# Minibinder mutations against a Paenibacillus Holliday junction resolvase

The target was Holliday junction resolvase from Paenibacillus.

Target sequence: MKITVDIAPMGAVRMTQRSKFTSAAAQRYLNYKRLIGYTVKNHIKTAINGPVSVRMRFYYPIPQSFTKAQKQAARDGSKRPVVKPDIDNVVKGCFDALNKIAWTDDNHVVEESSSKWYSDRPRIEIEIEELGA

Starting minibinder: DEEEEKRLEAELERLEKKLDDIIAAAMAAIGKWIDGGETDPEDARATRKAFANYKKVRDQVVAVRRKLAPLQ

Modelled complex:
Amino acid sequence: MKITVDIAPMGAVRMTQRSKFTSAAAQRYLNYKRLIGYTVKNHIKTAINGPVSVRMRFYYPIPQSFTKAQKQAARDGSKRPVVKPDIDNVVKGCFDALNKIAWTDDNHVVEESSSKWYSDRPRIEIEIEELGA
Amino acid sequence: DEEEEKRLEAELERLEKKLDDIIAAAMAAIGKWIDGGETDPEDARATRKAFANYKKVRDQVVAVRRKLAPLQ
Repeated sequence: MKITVDIAPMGAVRMTQRSKFTSAAAQRYLNYKRLIGYTVKNHIKTAINGPVSVRMRFYYPIPQSFTKAQKQAARDGSKRPVVKPDIDNVVKGCFDALNKIAWTDDNHVVEESSSKWYSDRPRIEIEIEELGA
Repeated sequence: DEEEEKRLEAELERLEKKLDDIIAAAMAAIGKWIDGGETDPEDARATRKAFANYKKVRDQVVAVRRKLAPLQ
């Protein structure tokens, strides 16, 4: 099953003294995770209780500062994002969003793969499969 | 075909900006529903409506991109 969430991948923001003045950023991240969960819940009515394989593709926005040649390389996948948020951060955000929604517990995910790409359409693609089904 | 490509690019830019607004509204509606304990039927309805609108605009973006792809 393949699900697309049309939002740029977002990383968690660490709490600091300044973070209490930027509670909007923390709220935006929380609602980003909620949007992922809600999108997947439209496709998976009951959380999977068997072993799960998940594949995630994170499509980052192409910087406006890229040259035309760099933008084209980004579009065709030959130039990959070496920028934040880190891949482990965006993967954790998806796991947090999908726990008890796509699968009953994160420990049911027995295979995981993820990749970072550029695109003119920033998005998250999630492929979820119950193994042995 | 250069004129058609330019027209489709302008339409895509317009729809993508609209999609940004729709995503923000959907995120706000989901947040309000969850913060209210997931029990308020008005918040649940607003969330479903916001998500339906998001899907509608997303499908429009996909349709324009399909028309634009062979011109690039």

Every structure and binding outcome described here came from computation rather than experiment.

## 1. D35L

D35L was computed to be neutral, so the starting design remained the baseline. On binder helix 1, D35 had formed a salt bridge with target R34, and leucine lay against that arginine instead. Nonpolar contact may have compensated for the lost charge pair.

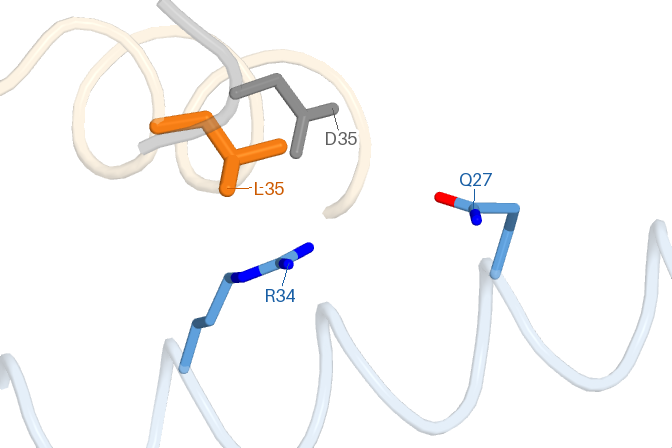
D35L with target Q27 and R34, showing the old side chain in gray, the new one in orange and target residues in blue. These views use one predicted model apiece and draw its polar contacts as dashes; the text goes by what most predictions agree on, which may be fewer bonds.

## 2. F51V

F51V also came out neutral and was not kept. Both phenylalanine and valine at this helix 2 position touched target Y38, suggesting that a smaller hydrophobic side chain could maintain the contact without an aromatic ring.

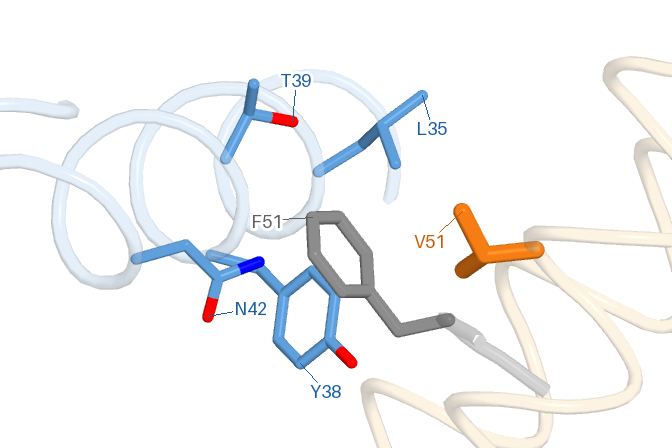
F51V with target L35, Y38, T39 and N42.

## 3. G31T/F51T

G31T/F51T was computed to be unfavorable. In the baseline, G31 on binder helix 1 had grazed target N31 and R34, while binder F51 rested on target Y38. The candidate could not be placed reliably. Crowding at position 31 or added polarity at 51 were possible causes, but neither was isolated.

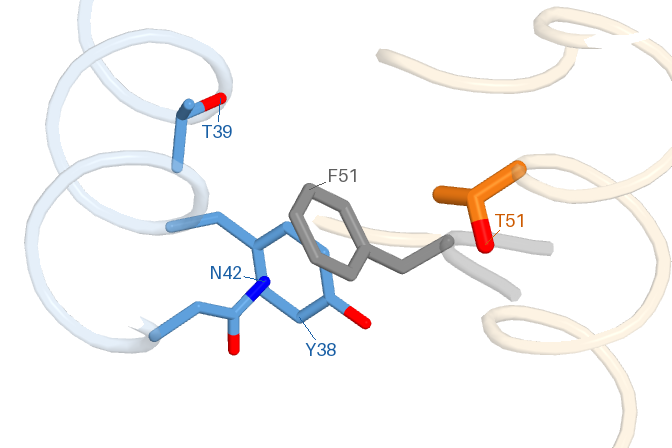
F51T with target Y38, T39 and N42.

## 4. T47M

The computed effect of T47M was negligible, and the baseline stood. Threonine on binder helix 2 had leaned on target Y38, as did methionine. The longer, more hydrophobic side chain found no additional partner.

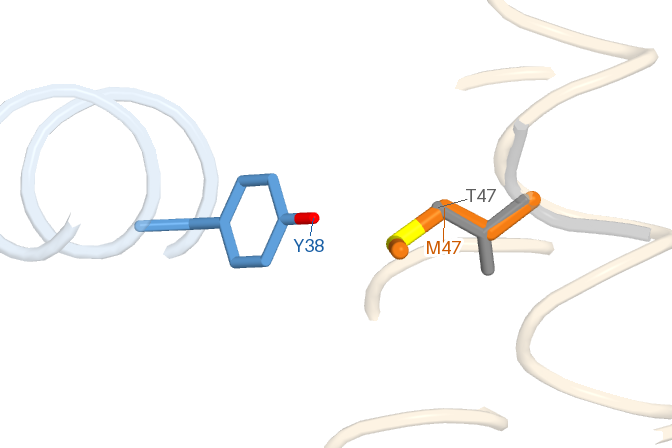
T47M with target Y38, the old binder overlaid on the new pose.

## 5. D40T/F51V

For D40T/F51V, the computed result was unfavorable. Binder loop residue D40 had made no consistent target contact, F51 had met target Y38, and the new pose was uncertain. Because F51V alone had been neutral, D40T was implicated, alone or in combination, although the contacts did not explain why.

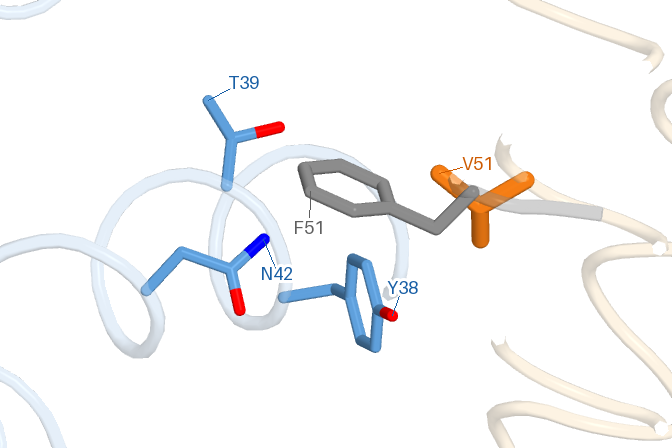
F51V with target Y38, T39 and N42.

## 6. I30H/I34L

I30H/I34L was computed to be unfavorable. On binder helix 1, I30 had nestled among target R34, L35 and Y38, with binder I34 also against target R34. No dependable pose emerged for the candidate. Polar histidine may have suited this largely nonpolar contact poorly, but its effect could not be separated from the leucine's.

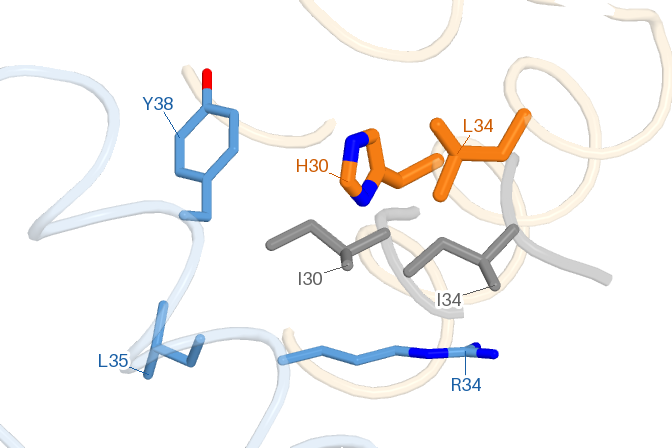
I30H/I34L with target R34, L35 and Y38.

## 7. R65Q

R65Q made little computed difference and was set aside. The arginine on binder helix 2 had hydrogen-bonded to the backbone of target D120, whereas glutamine only brushed target D120 and R121. That hydrogen bond apparently contributed little in this background.

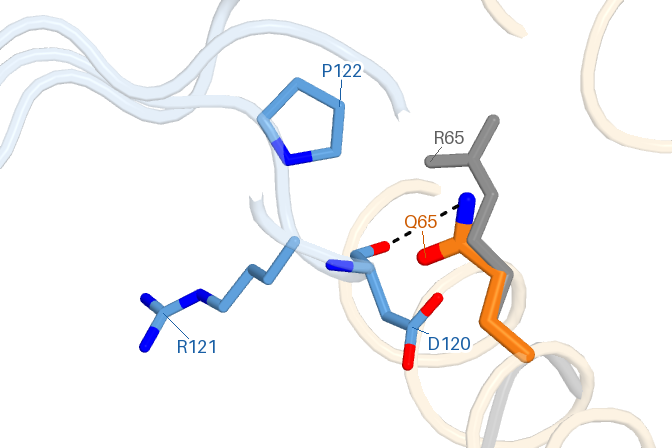
R65Q with target D120, R121 and P122, the old binder overlaid on the new pose.

## 8. I23E

I23E was computed to be neutral and was not retained. On binder helix 1, isoleucine had scarcely reached target I7. Glutamate made fuller contact there and formed a salt bridge with target R28. However, binder I30 lost target L35 and binder T47 lost target Y38, which may have offset the gains.

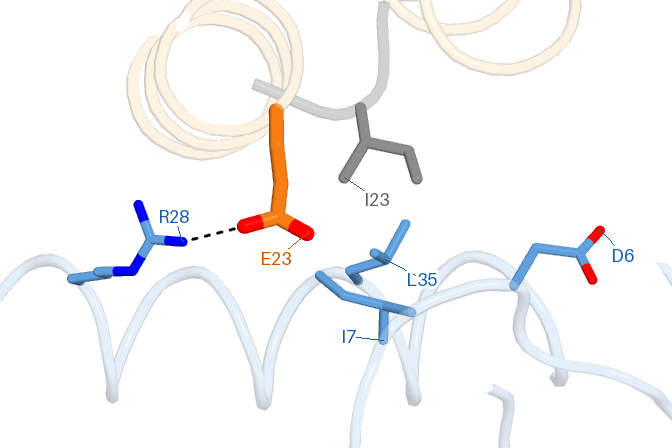
I23E with target D6, I7, R28 and L35.

## 9. R58Y/Q72W

R58Y/Q72W was computed to be strongly favorable and became the baseline. On binder helix 2, R58 had formed a salt bridge with target D6 but sat near the like charge of target R121. Tyrosine lay against both and hydrogen-bonded to the backbone of target P122. At the binder's C terminus, Q72 had lacked a steady partner, while tryptophan reached target K71.

Elsewhere, binder Y54 gained contact with target L35, and binder K55 paired with target D6, although binder D59 also approached that negative charge. Relieving repulsion at position 58 while keeping a partner for target D6 plausibly helped, but neither mutation was tested alone.

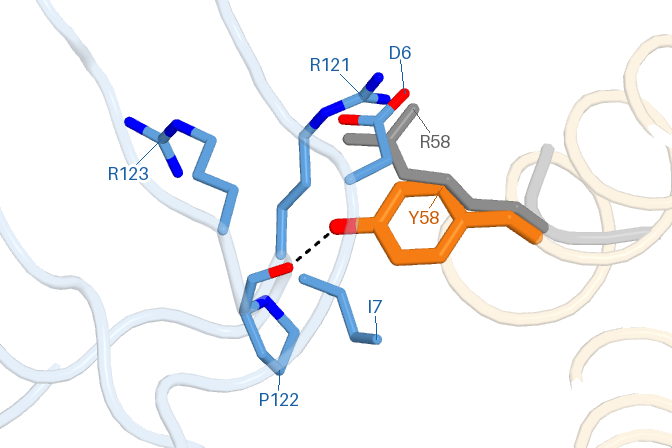
R58Y with target D6, R121 and P122, the old binder overlaid on the new pose.

## 10. Y54W/V62L

Y54W/V62L was computed to be strongly unfavorable. On binder helix 2, tryptophan preserved the contacts of Y54 with target D6 and L35 but lost its hydrogen bond to the D6 backbone. Leucine, like valine, touched target R121. Binder D59 lost both its salt bridge with target R121 and its proximity to target D6. The missing polar bonds offered a likely explanation, without singling out either mutation.

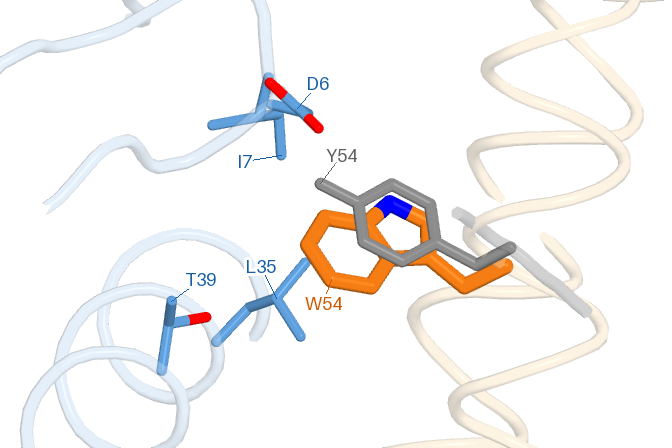
Y54W with target D6, I7, L35 and T39.

## 11. M27W/E38Q

The computed outcome for M27W/E38Q was strongly unfavorable. M27 on binder helix 1 had rested against target N31 and L35, and binder loop residue E38 had formed a salt bridge with target K41. The candidate's placement was unresolved. Tryptophan's bulk, the removed charge or both could have been responsible.

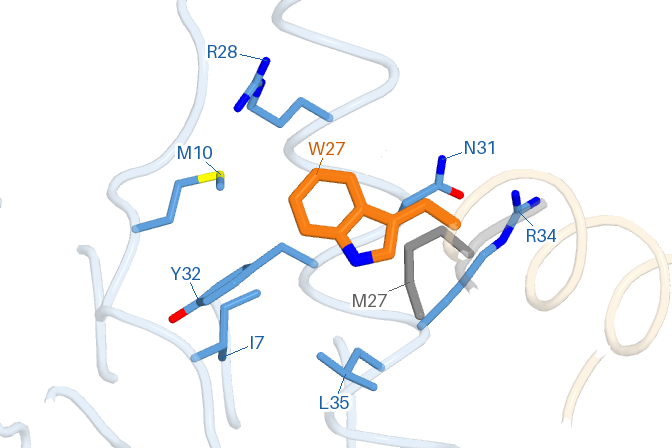
M27W with target N31, Y32, R34 and L35.

## 12. T47A/W72Q

T47A/W72Q was computed to be favorable, and both mutations were carried forward. Alanine on binder helix 2 kept threonine's contact with target Y38. Restoring the terminal glutamine replaced tryptophan's packing against target K71 with glancing contacts to target Q64, K68, K71 and R75. Binder K55 also settled against target D6. A smaller residue at 47 may have allowed closer seating, though credit could not be divided. Tryptophan at 72 was evidently dispensable here.

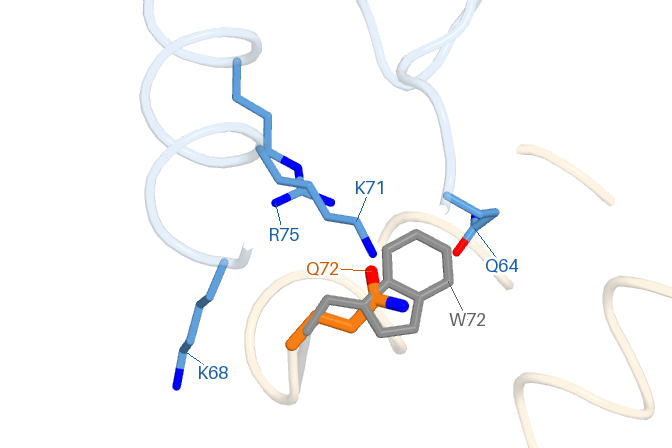
W72Q with target Q64, K68, K71 and R75.

## 13. E38D

E38D was computed to be strongly unfavorable. The binder loop kept its salt bridge with target K41, and binder W33 gained contact with that lysine, while binder K55 came near the like charge of target R121. The shorter aspartate may have pulled the interface out of position, but the contacts did not clearly explain so large a penalty.

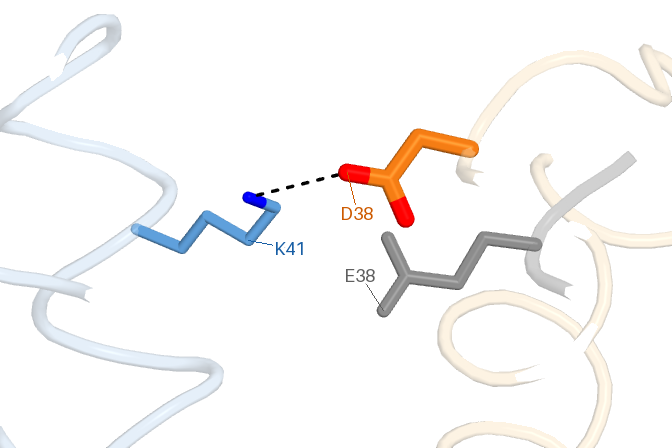
E38D with target K41.

## 14. I30E/W33F

For I30E/W33F, the prediction was unfavorable. On binder helix 1, glutamate at 30 still touched target Y38, but phenylalanine at 33 lost tryptophan's contact with it. Binder A47 also left target Y38, and binder I34 and D35 left target R34. New contacts from binder I23 to target N31 and L35 apparently did not make up for the thinner cover around the target tyrosine.

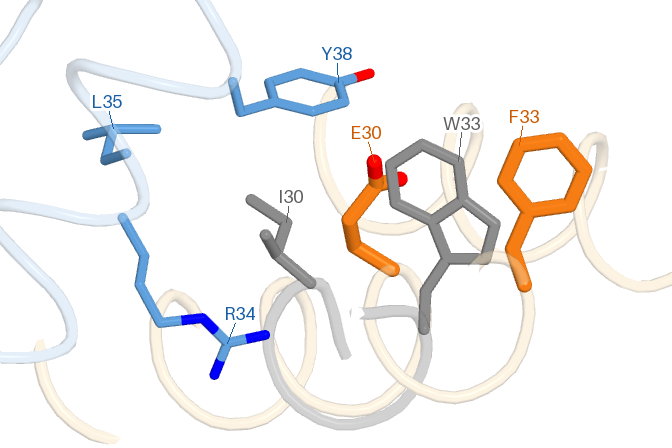
I30E/W33F with target R34, L35 and Y38.

## 15. F51Y/A69Y

F51Y/A69Y was computed to be strongly unfavorable. On binder helix 2, Y51 retained target L35 and Y38 and exchanged packing against target T39 for a hydrogen bond. Binder A69 had touched only target R75, whereas Y69 contacted target K71 and R75 and hydrogen-bonded to target Q64, K71 and, through its backbone, R75. These richer contacts did not explain the result. Burying a hydroxyl or accommodating a large ring may have carried a cost.

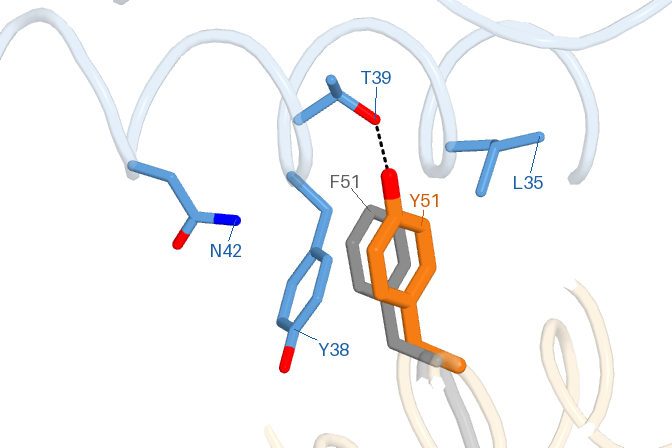
F51Y with target L35, Y38, T39 and N42.

## 16. M27F

The computed effect of M27F was unfavorable. Phenylalanine on binder helix 1 kept methionine's contacts with target N31, Y32 and L35 and added target I7, while binder K55 drew near the positive charge of target R121. The rigid ring may have fitted less comfortably than flexible methionine despite reaching more of the target.

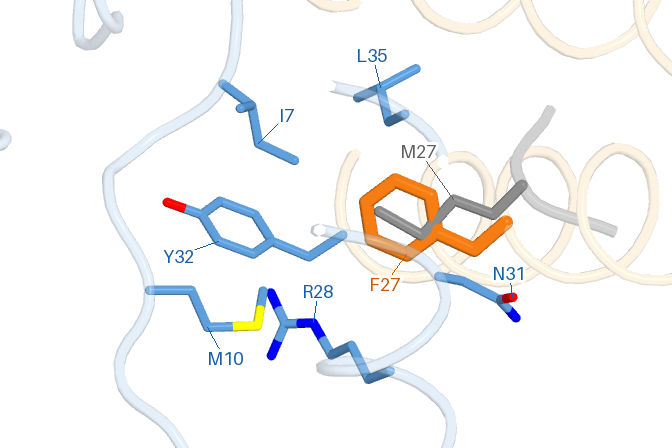
M27F with target I7, N31, Y32 and L35.

## 17. Y58F

Y58F was computed to be neutral, and tyrosine stayed. Phenylalanine on binder helix 2 still lay against target D6 and R121 and touched target P122 without the hydrogen bond. Binder M27 lost target L35, and binder K55 lost its packing against target D6. The ring therefore seemed to matter more than the hydroxyl.

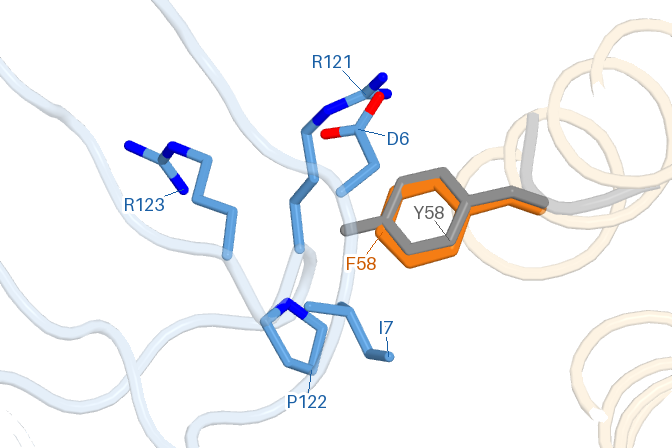
Y58F with target D6, R121 and P122.

## 18. G31Y/A69E

G31Y/A69E was computed to be unfavorable. On binder helix 1, tyrosine pressed against target R34, which glycine had only skimmed. On helix 2, glutamate added a salt bridge to alanine's former partner, target R75, but approached negatively charged target D120. Binder I34 and D35 lost target R34, and binder A47 lost target Y38. Displaced contacts, repulsion or both may have outweighed the gains.

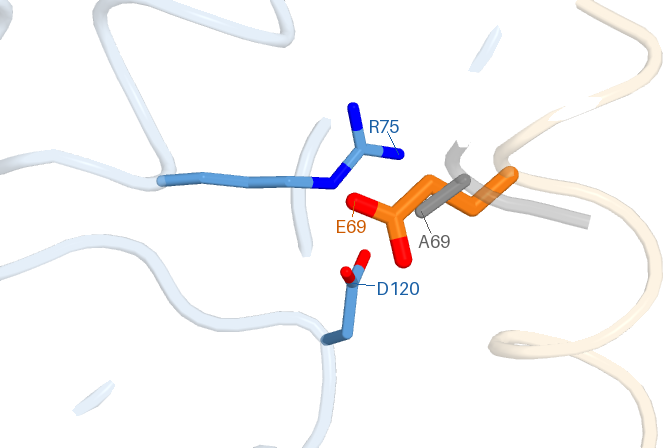
A69E with target R75 and D120.

## 19. M27S

M27S was computed to be strongly favorable and became the baseline. Methionine on binder helix 1 had lain against target N31, Y32 and L35. Serine stayed against target N31 and hydrogen-bonded to both it and target R34, while binder I34 and D35 lost their interactions with that arginine. Together with the results for aromatic replacements, this suggested that a small polar side chain suited the site better than hydrophobic bulk.

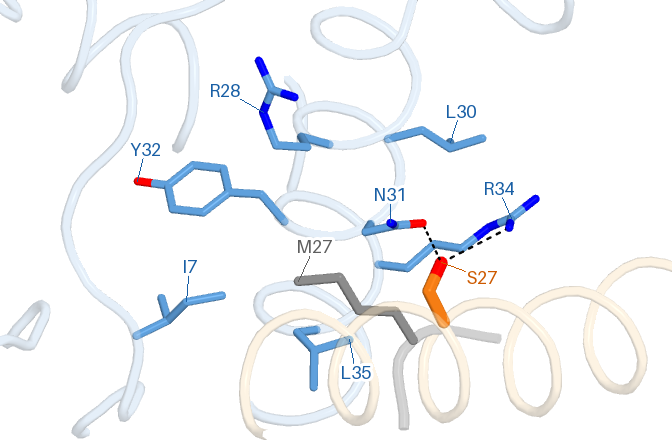
M27S with target N31, Y32, R34 and L35.

## Final design

The best design overall carried M27S/T47A/R58Y. It was computed to be strongly favorable relative to the start, with a confidently predicted interface.

Final sequence: DEEEEKRLEAELERLEKKLDDIIAAASAAIGKWIDGGETDPEDARAARKAFANYKKVYDQVVAVRRKLAPLQ

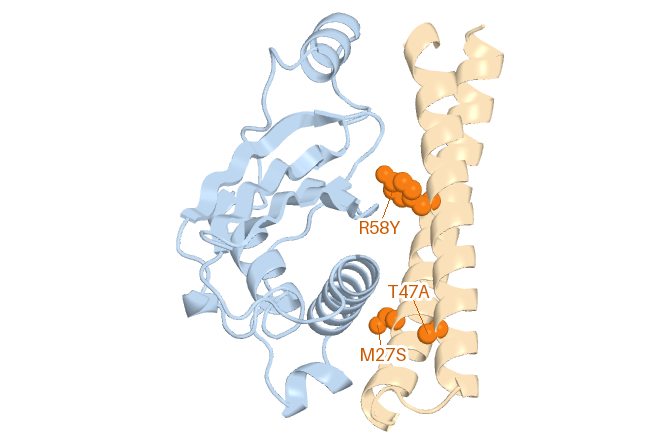
The final complex, with the target in pale blue, the binder in pale orange and side chains that differ from the start as orange spheres.

## What the predictions favored

The predictions favored a small hydrogen-bonding residue at binder position 27, facing target N31 and R34. At binder 58 they favored an uncharged aromatic ring against target D6 and R121, with tyrosine and phenylalanine about equal. Nearby, binder Y54 hydrogen-bonded to the target D6 backbone, and binder K55 and D59 formed salt bridges with target D6 and R121, respectively.

Target Y38 was covered by hydrophobic binder residues I30, W33, A47 and F51, with some latitude in size at 47 and 51. For pairing with target K41, glutamate was strongly preferred to aspartate at binder position 38.

The clearest changes to avoid were phenylalanine at 27 and the shorter acid at 38. Polar residues at 30, replacements for glycine at 31, a smaller ring at 33, hydroxyl-bearing residues at 51 and larger residues at 54, 62 or 69 were disfavored only within paired mutations, so those warnings were less certain. Added contacts alone were a poor guide to predicted binding.